# Fitting a nanobody to a bacterial four-helix bundle protein

The nanobody covers a helical face of its target, a bacterial four-helix bundle protein. Stretches from near each end of the chain form this surface, mixing nonpolar side chains with polar and charged ones.

Target sequence: MRKDKLSEQSMNFSIAIIGLVKELKTKKESIICSQIGRSGTSIGANIREAQYAHGKADFIAKLQIALKESNETGYWLELLCKTKYINETQYKELDAMCTSLRVMLISSVNTAKEKQGGAEK

Starting nanobody: EVQLLESGGGEVQPGGSLRLSCAASGSTSGILLMSWYRQAPGKQREWVSTIVNDGVTRYAESVKGRFTISRDNAKNTLYLQMSSLRAEDTAVYYCARLYPDRPDPGTLRRYWGQGTLVTVKP

Here is the predicted structure of the unmutated complex.
Amino acid sequence: MRKDKLSEQSMNFSIAIIGLVKELKTKKESIICSQIGRSGTSIGANIREAQYAHGKADFIAKLQIALKESNETGYWLELLCKTKYINETQYKELDAMCTSLRVMLISSVNTAKEKQGGAEK
Amino acid sequence: EVQLLESGGGEVQPGGSLRLSCAASGSTSGILLMSWYRQAPGKQREWVSTIVNDGVTRYAESVKGRFTISRDNAKNTLYLQMSSLRAEDTAVYYCARLYPDRPDPGTLRRYWGQGTLVTVKP
């Protein structure tokens, strides 16, 4: 399980998202700013909730919420880039961090489902 | 504090290959990502490639398929394997590391190395 790594990387991503939100506010962008602030920081929040899950089904459910938020965040990043509020470098780097979380979340969910299916279907 | 030292630059013929290294000293705690940038004479510094963790990489379109970013965590070293080099790749190459700024963590802080010159002869 990559619990410590996932927690650390999602906190780092949340910090980067806060930096992006502050930058967008100086550019007077407020529509996407609000959405990405919520979705981007929710990834880590749901990963933290999974650490306190009541059983495997609840654990998987919390990680799937984090996964959904990571997909939404990816959409907002692409939109910010296509509307030129962030440049391609910012987009590629933030998207790489978001993708890293998504890959880890998918792996964690698949591992949890495999153990659930193998032990107690 | 973080100190970055690039090496591996030099002169090469078109189509040739070079491997750049960036040794780091200082803390690796809190690092968000590592990158390579380059700056040709009279131009703005431009992004080349980024690596996040051990697996996720991104490349500028101009270098995709020709350059490979990697790292060795045990040696605290970042690499850029360059192949199929072209005259337009001539630049000073810089490694960089991105951290949250401690006084204002929502402001990201990028640390730079001194650069290493790559010259691709016409």

Initially, the binder's CDR3 loop meets target I15, A16, G19, K22 and E93, while CDR1 and CDR2 mainly cover target K92 to S100. Every mutation is in the binder and is made on the baseline, the best design so far. All structures and outcomes come from comparing computed models of the interface, not from measurement.

## Step 1: V52Y and N53L

Is the V52Y/N53L variant expected to keep, gain or lose binding?

Result: It is likely to lose much of its binding. In the baseline's CDR2, V52 rests on target A96 and M97, and N53 on target Q9. The variant cannot be placed reliably; tyrosine may be too bulky here, though either mutation could be responsible.

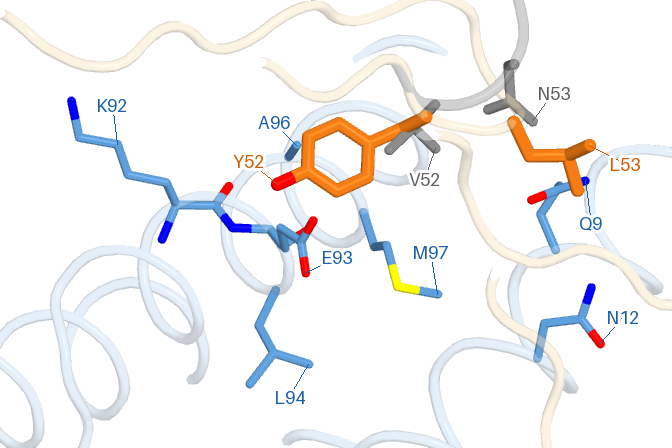
V52Y and N53L are overlaid on the earlier pose near target Q9, A96 and M97, with old side chains gray, new ones orange and target residues blue. Each close-up shows one of several predicted models, with close polar atoms joined by dashes; the text counts only contacts that most of the models share.

## Step 2: S35I and T50A

How does S35I with T50A fare against the baseline?

Result: It is predicted to fare far worse. The hydroxyls of binder S35 and T50 hydrogen-bond to target E93. Isoleucine only grazes that glutamate and alanine makes no lasting contact, plausibly leaving its charge short of partners.

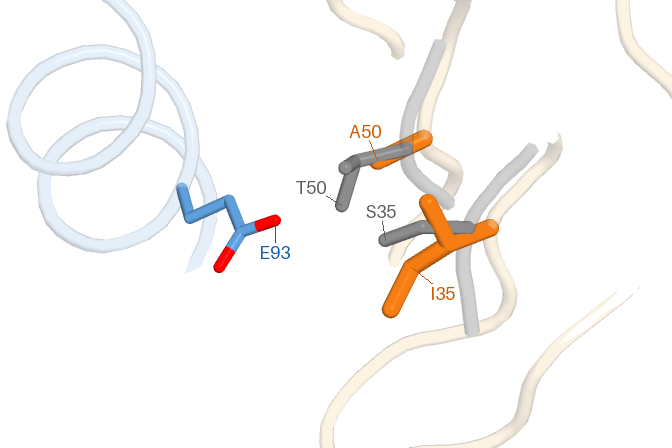
S35I and T50A are shown beside target E93.

## Step 3: D54L and L108Q

Do D54L and L108Q hurt binding?

Result: Yes, predicted binding suffers badly. Binder position 54, previously free, now meets target S100 and M104, and binder Y37 gains a hydrogen bond to target E93. However, glutamine only brushes target A16, where L108 sat snugly, and binder P100 leaves target I15. These nonpolar losses may outweigh the gains.

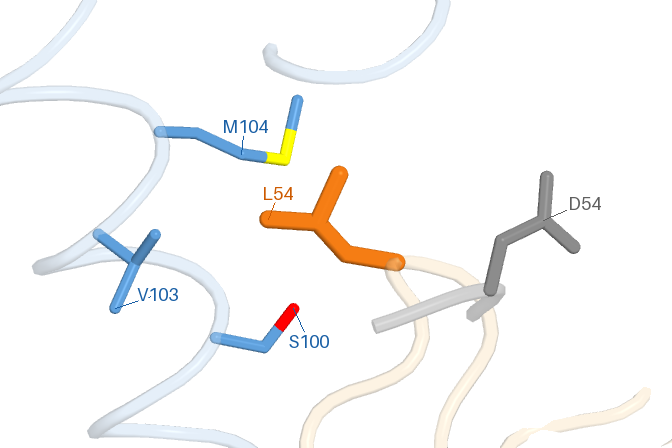
D54L is shown near target S100 and M104, with the old binder overlaid on the new pose.

## Step 4: D54N and G106T

What are D54N and G106T likely to do to binding?

Result: They likely enhance it, and both enter the baseline. In CDR2, N54 hydrogen-bonds to target S100, including its backbone, where aspartate had no steady partner. In CDR3, T106 trades glycine's backbone bond with target G19 for packing on target I18 and a hydrogen bond to target K22, roles that suit its methyl and hydroxyl. Binder P105 also reaches target I15, while binder S35 and T50 release target E93. Neither mutation can be credited alone.

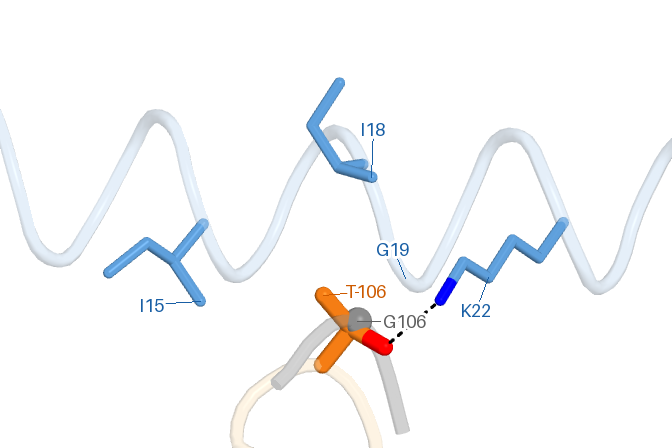
G106T is shown with target I15, I18, G19 and K22.

## Step 5: D104F and P105Y

Do D104F and P105Y make the binder stick better?

Result: No, modelled binding is much worse. Phenylalanine cannot replace D104's salt bridge with target K22, and binder T106 loses its hold on target I18 and K22. Tyrosine still lies against target I15, as proline did, so disruption around K22 is a plausible cause.

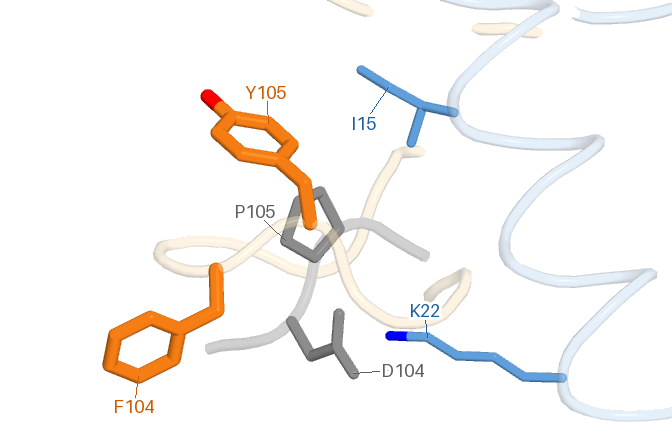
D104F and P105Y are shown with target I15 and K22.

## Step 6: L98Y and P105L

Might the L98Y/P105L variant bind more poorly?

Result: Yes, far poorer binding is expected. In the baseline's CDR3, L98 skims target E93 and P105 leans on target I15. No dependable complex emerges, so crowding by tyrosine and loss of proline's stiffness remain guesses.

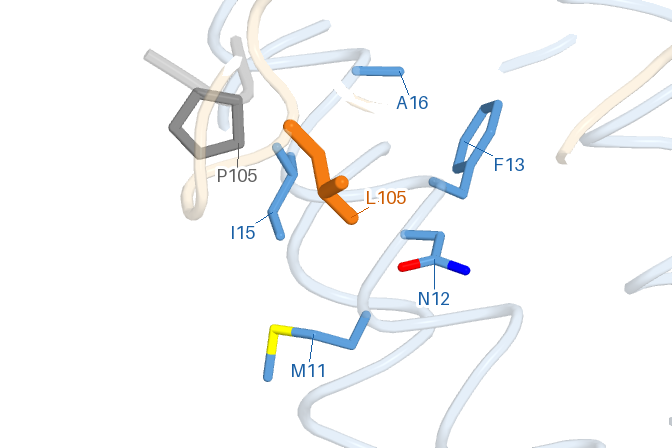
P105L is overlaid on the earlier pose near target N12, I15 and A16.

## Step 7: R58Q and R110N

Should the R58Q/R110N variant keep, gain or lose binding?

Result: A large loss is predicted. Binder R58 lies along target K92 and A96, forms a salt bridge with D95 and hydrogen-bonds to T99; binder R110 pairs with target E93. The variant's placement is uncertain, but shorter, neutral amides cannot supply those salt bridges.

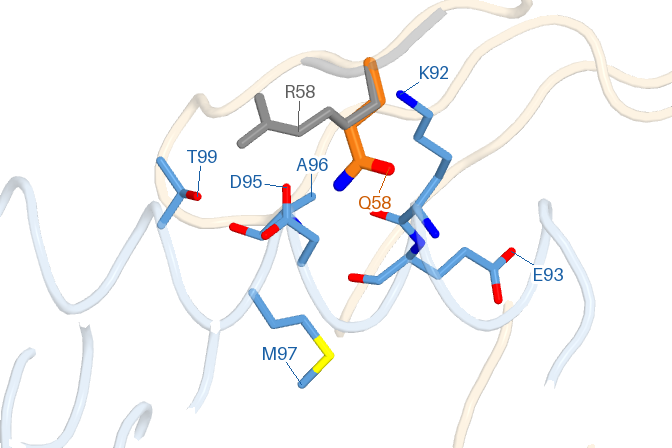
R58Q is overlaid on the earlier pose near target K92, D95 and T99.

## Step 8: L33I and R110N

How does L33I with R110N compare with the baseline?

Result: It fares much worse in the prediction. Binder L33 sits against target E93 and M97, and isoleucine branches differently; R110N again removes a charge partner of E93. With no reliable pose, either change could be at fault.

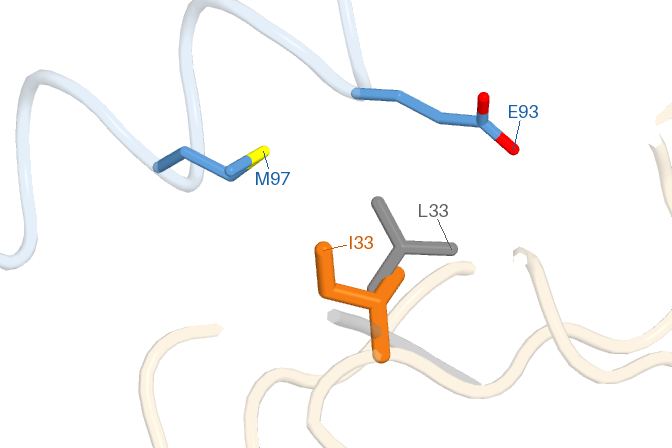
L33I is overlaid on the earlier pose beside target E93 and M97.

## Step 9: D101G and T107R

Is binding harmed by D101G and T107R?

Result: No, they are predicted to help, and both join the baseline. Neither CDR3 position holds the target before or after, although binder S35 regains its hydrogen bond to target E93. Direct contacts do not explain the gain; loop flexibility or charge might.

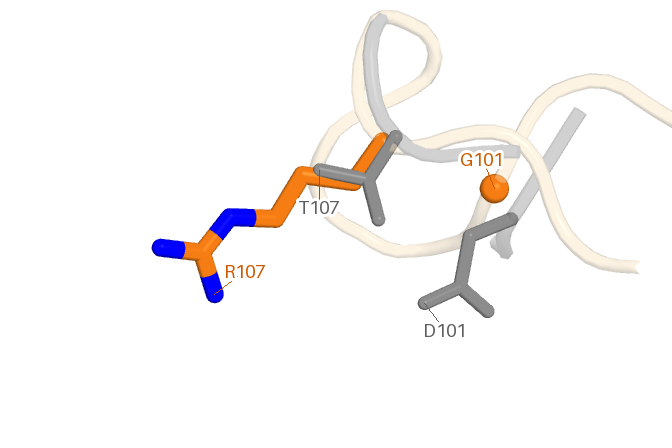
D101G and T107R are shown with no target residue close enough to draw.

## Step 10: L32N and R58N

What effect are L32N and R58N likely to have?

Result: They likely diminish binding sharply. In CDR1, N32 meets target Q9 in place of leucine's N12 and M97, and binder V52 also loses M97. Binder N58 retains only target K92. Both lost nonpolar packing and the shorter reach at 58 could contribute.

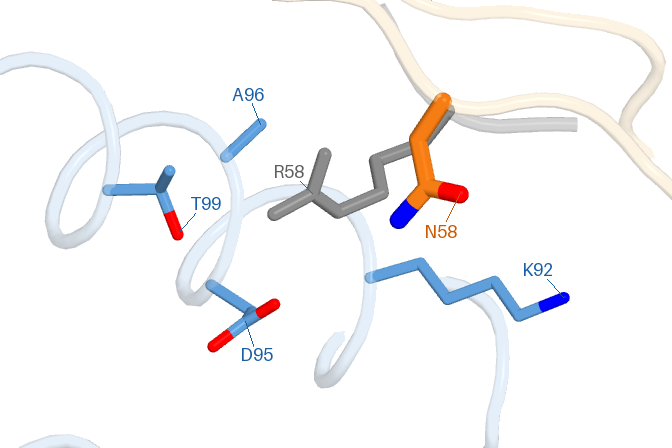
R58N is shown with target K92, D95, A96 and T99.

## Step 11: G30R and T106S

Does the binder hold on better with G30R and T106S?

Result: No, predicted binding stays roughly level, and the baseline is unchanged. Binder R30, like glycine, hardly touches the target. Serine preserves threonine's contacts with target I18 and K22, suggesting that the methyl group is dispensable.

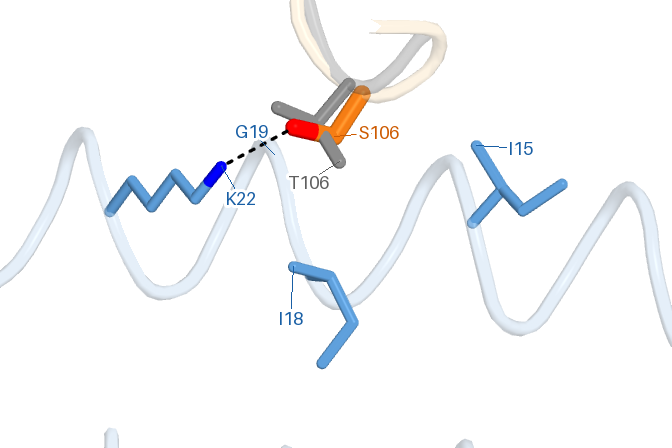
T106S is shown with target I18 and K22.

## Step 12: N54D and T106G

Could N54D with T106G weaken binding?

Result: Yes, much weaker binding is expected on reversing step 4. Binder D54 still hydrogen-bonds to target S100 but not to its backbone, perhaps because aspartate lacks asparagine's donor group. Glycine gives up target I18 and K22, merely grazing I15 and G19.

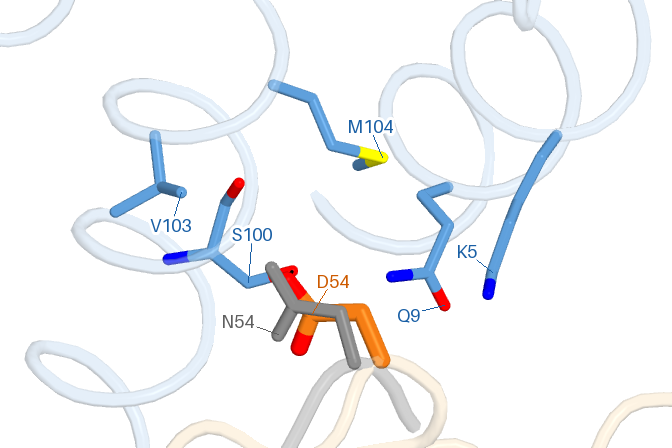
N54D is shown with target Q9, S100 and M104.

## Step 13: L33I and R58Y

Is binding kept, gained or lost with L33I and R58Y?

Result: Much is likely lost. Isoleucine reshapes a side chain that fits target E93 and M97, while tyrosine lacks arginine's charge for target D95. The model finds no convincing arrangement, leaving their separate effects unclear.

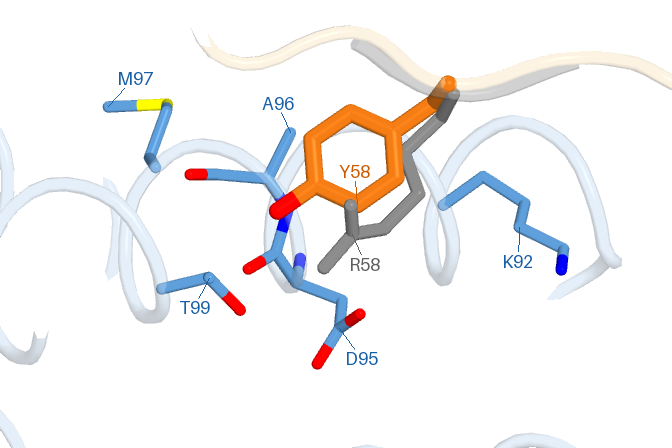
R58Y is overlaid on the earlier pose near target D95, A96 and T99.

## Step 14: L32Q and V52F

How does the L32Q/V52F variant fare?

Result: It is computed to fare far worse. Binder L32 and V52 both touch target M97 in the baseline. Making one polar and the other bulky may spoil that fit, though no trustworthy pose confirms this.

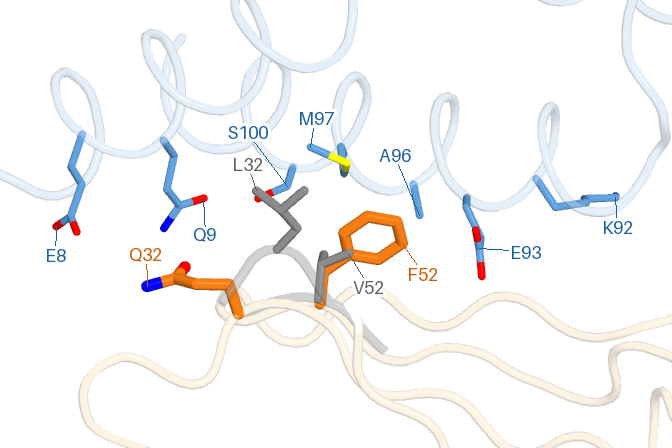
L32Q and V52F are overlaid on the earlier pose near target Q9, A96 and M97.

## Step 15: N54D and R110Q

Do N54D and R110Q damage binding?

Result: Yes, severely, according to the prediction. The binder loses an amide suited to target S100 and a positive charge facing target E93. Either loss could matter, but the new contacts are too uncertain to read.

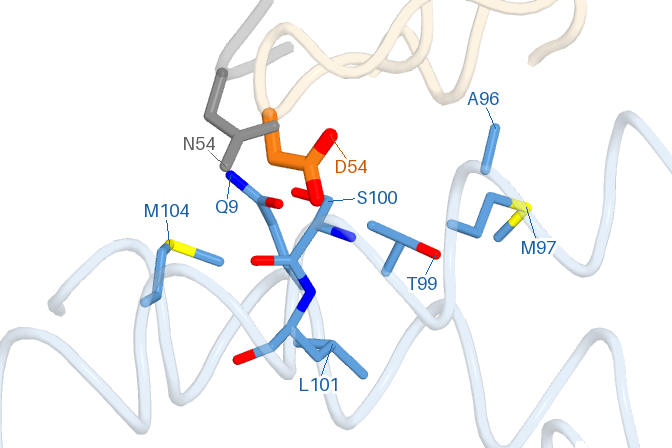
N54D is overlaid on the earlier pose near target Q9, S100 and M104.

## Step 16: P100K and T106S

What should P100K and T106S do to binding?

Result: They likely enhance it, and both are carried forward. Where binder P100 had no stable contact, lysine hydrogen-bonds to target N12 and lies against I15, fitting its polar tip and long carbon chain. Binder S106 keeps target I18 and K22 and adds I15. Elsewhere, binder N54 gains target Q9 and M104, while binder S35 and Y37 release target E93. Step 11 hints that lysine drives the gain, but it is never tested alone.

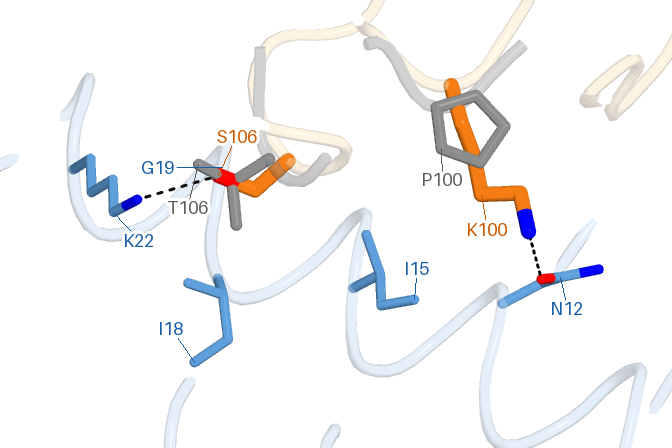
P100K and T106S are shown with target N12, I15, I18 and K22.

## Step 17: P105V and R110S

Do P105V and R110S tighten binding?

Result: No, predicted binding is far worse. Binder P105 scarcely reaches target I15, whereas R110 rests on target T89 and forms a salt bridge with E93. Losing arginine is the likelier cause, though the variant has no reliable pose and proline may shape the loop.

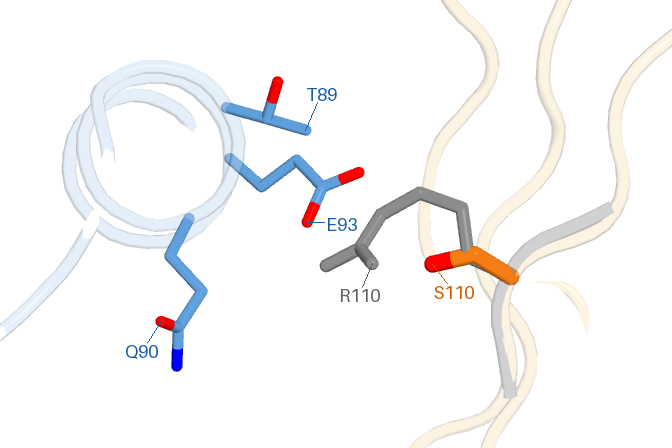
R110S is overlaid on the earlier pose near target T89, Q90 and E93.

## The final design

The best design comes from step 16. It carries D54N, P100K, D101G, G106S and T107R relative to the start, and is predicted to bind far better, with a confidently modelled interface.

Final sequence: EVQLLESGGGEVQPGGSLRLSCAASGSTSGILLMSWYRQAPGKQREWVSTIVNNGVTRYAESVKGRFTISRDNAKNTLYLQMSSLRAEDTAVYYCARLYKGRPDPSRLRRYWGQGTLVTVKP

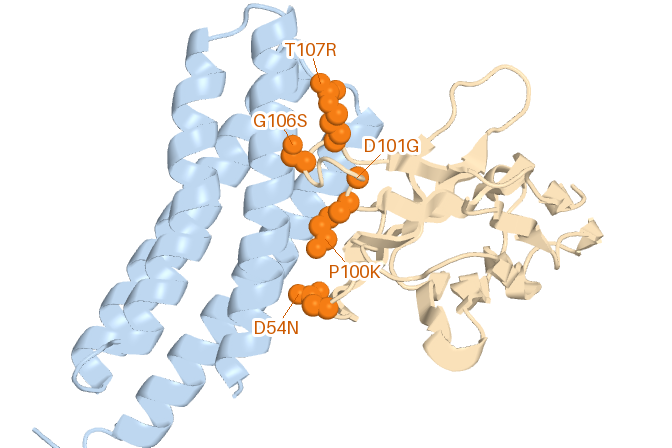
The whole complex shows the target in pale blue and the binder in pale orange, with side chains changed from the start as orange spheres.

## What this target wants

The predictions favor aliphatic binder residues L32, L33 and V52 around target A96 and M97, and L108 on target A16. They also favor complementary charges: binder R110 at target E93, and binder D104 at target K22. Binder R58 supplies a long side chain along target A96 and T99.

Around these, the preferred binder has a neutral amide at 54, a lysine at 100 reaching target N12 and I15, and a small hydroxyl residue at 106 beside target I18 and K22.

The models argue against replacing R58, R110 or D104, placing aromatics at 52, making 32 or 108 polar, or removing the hydroxyls at 35 and 50 together. Variants with L33I or without P105 also do poorly. Because the mutations come in pairs, each single-position preference remains an inference.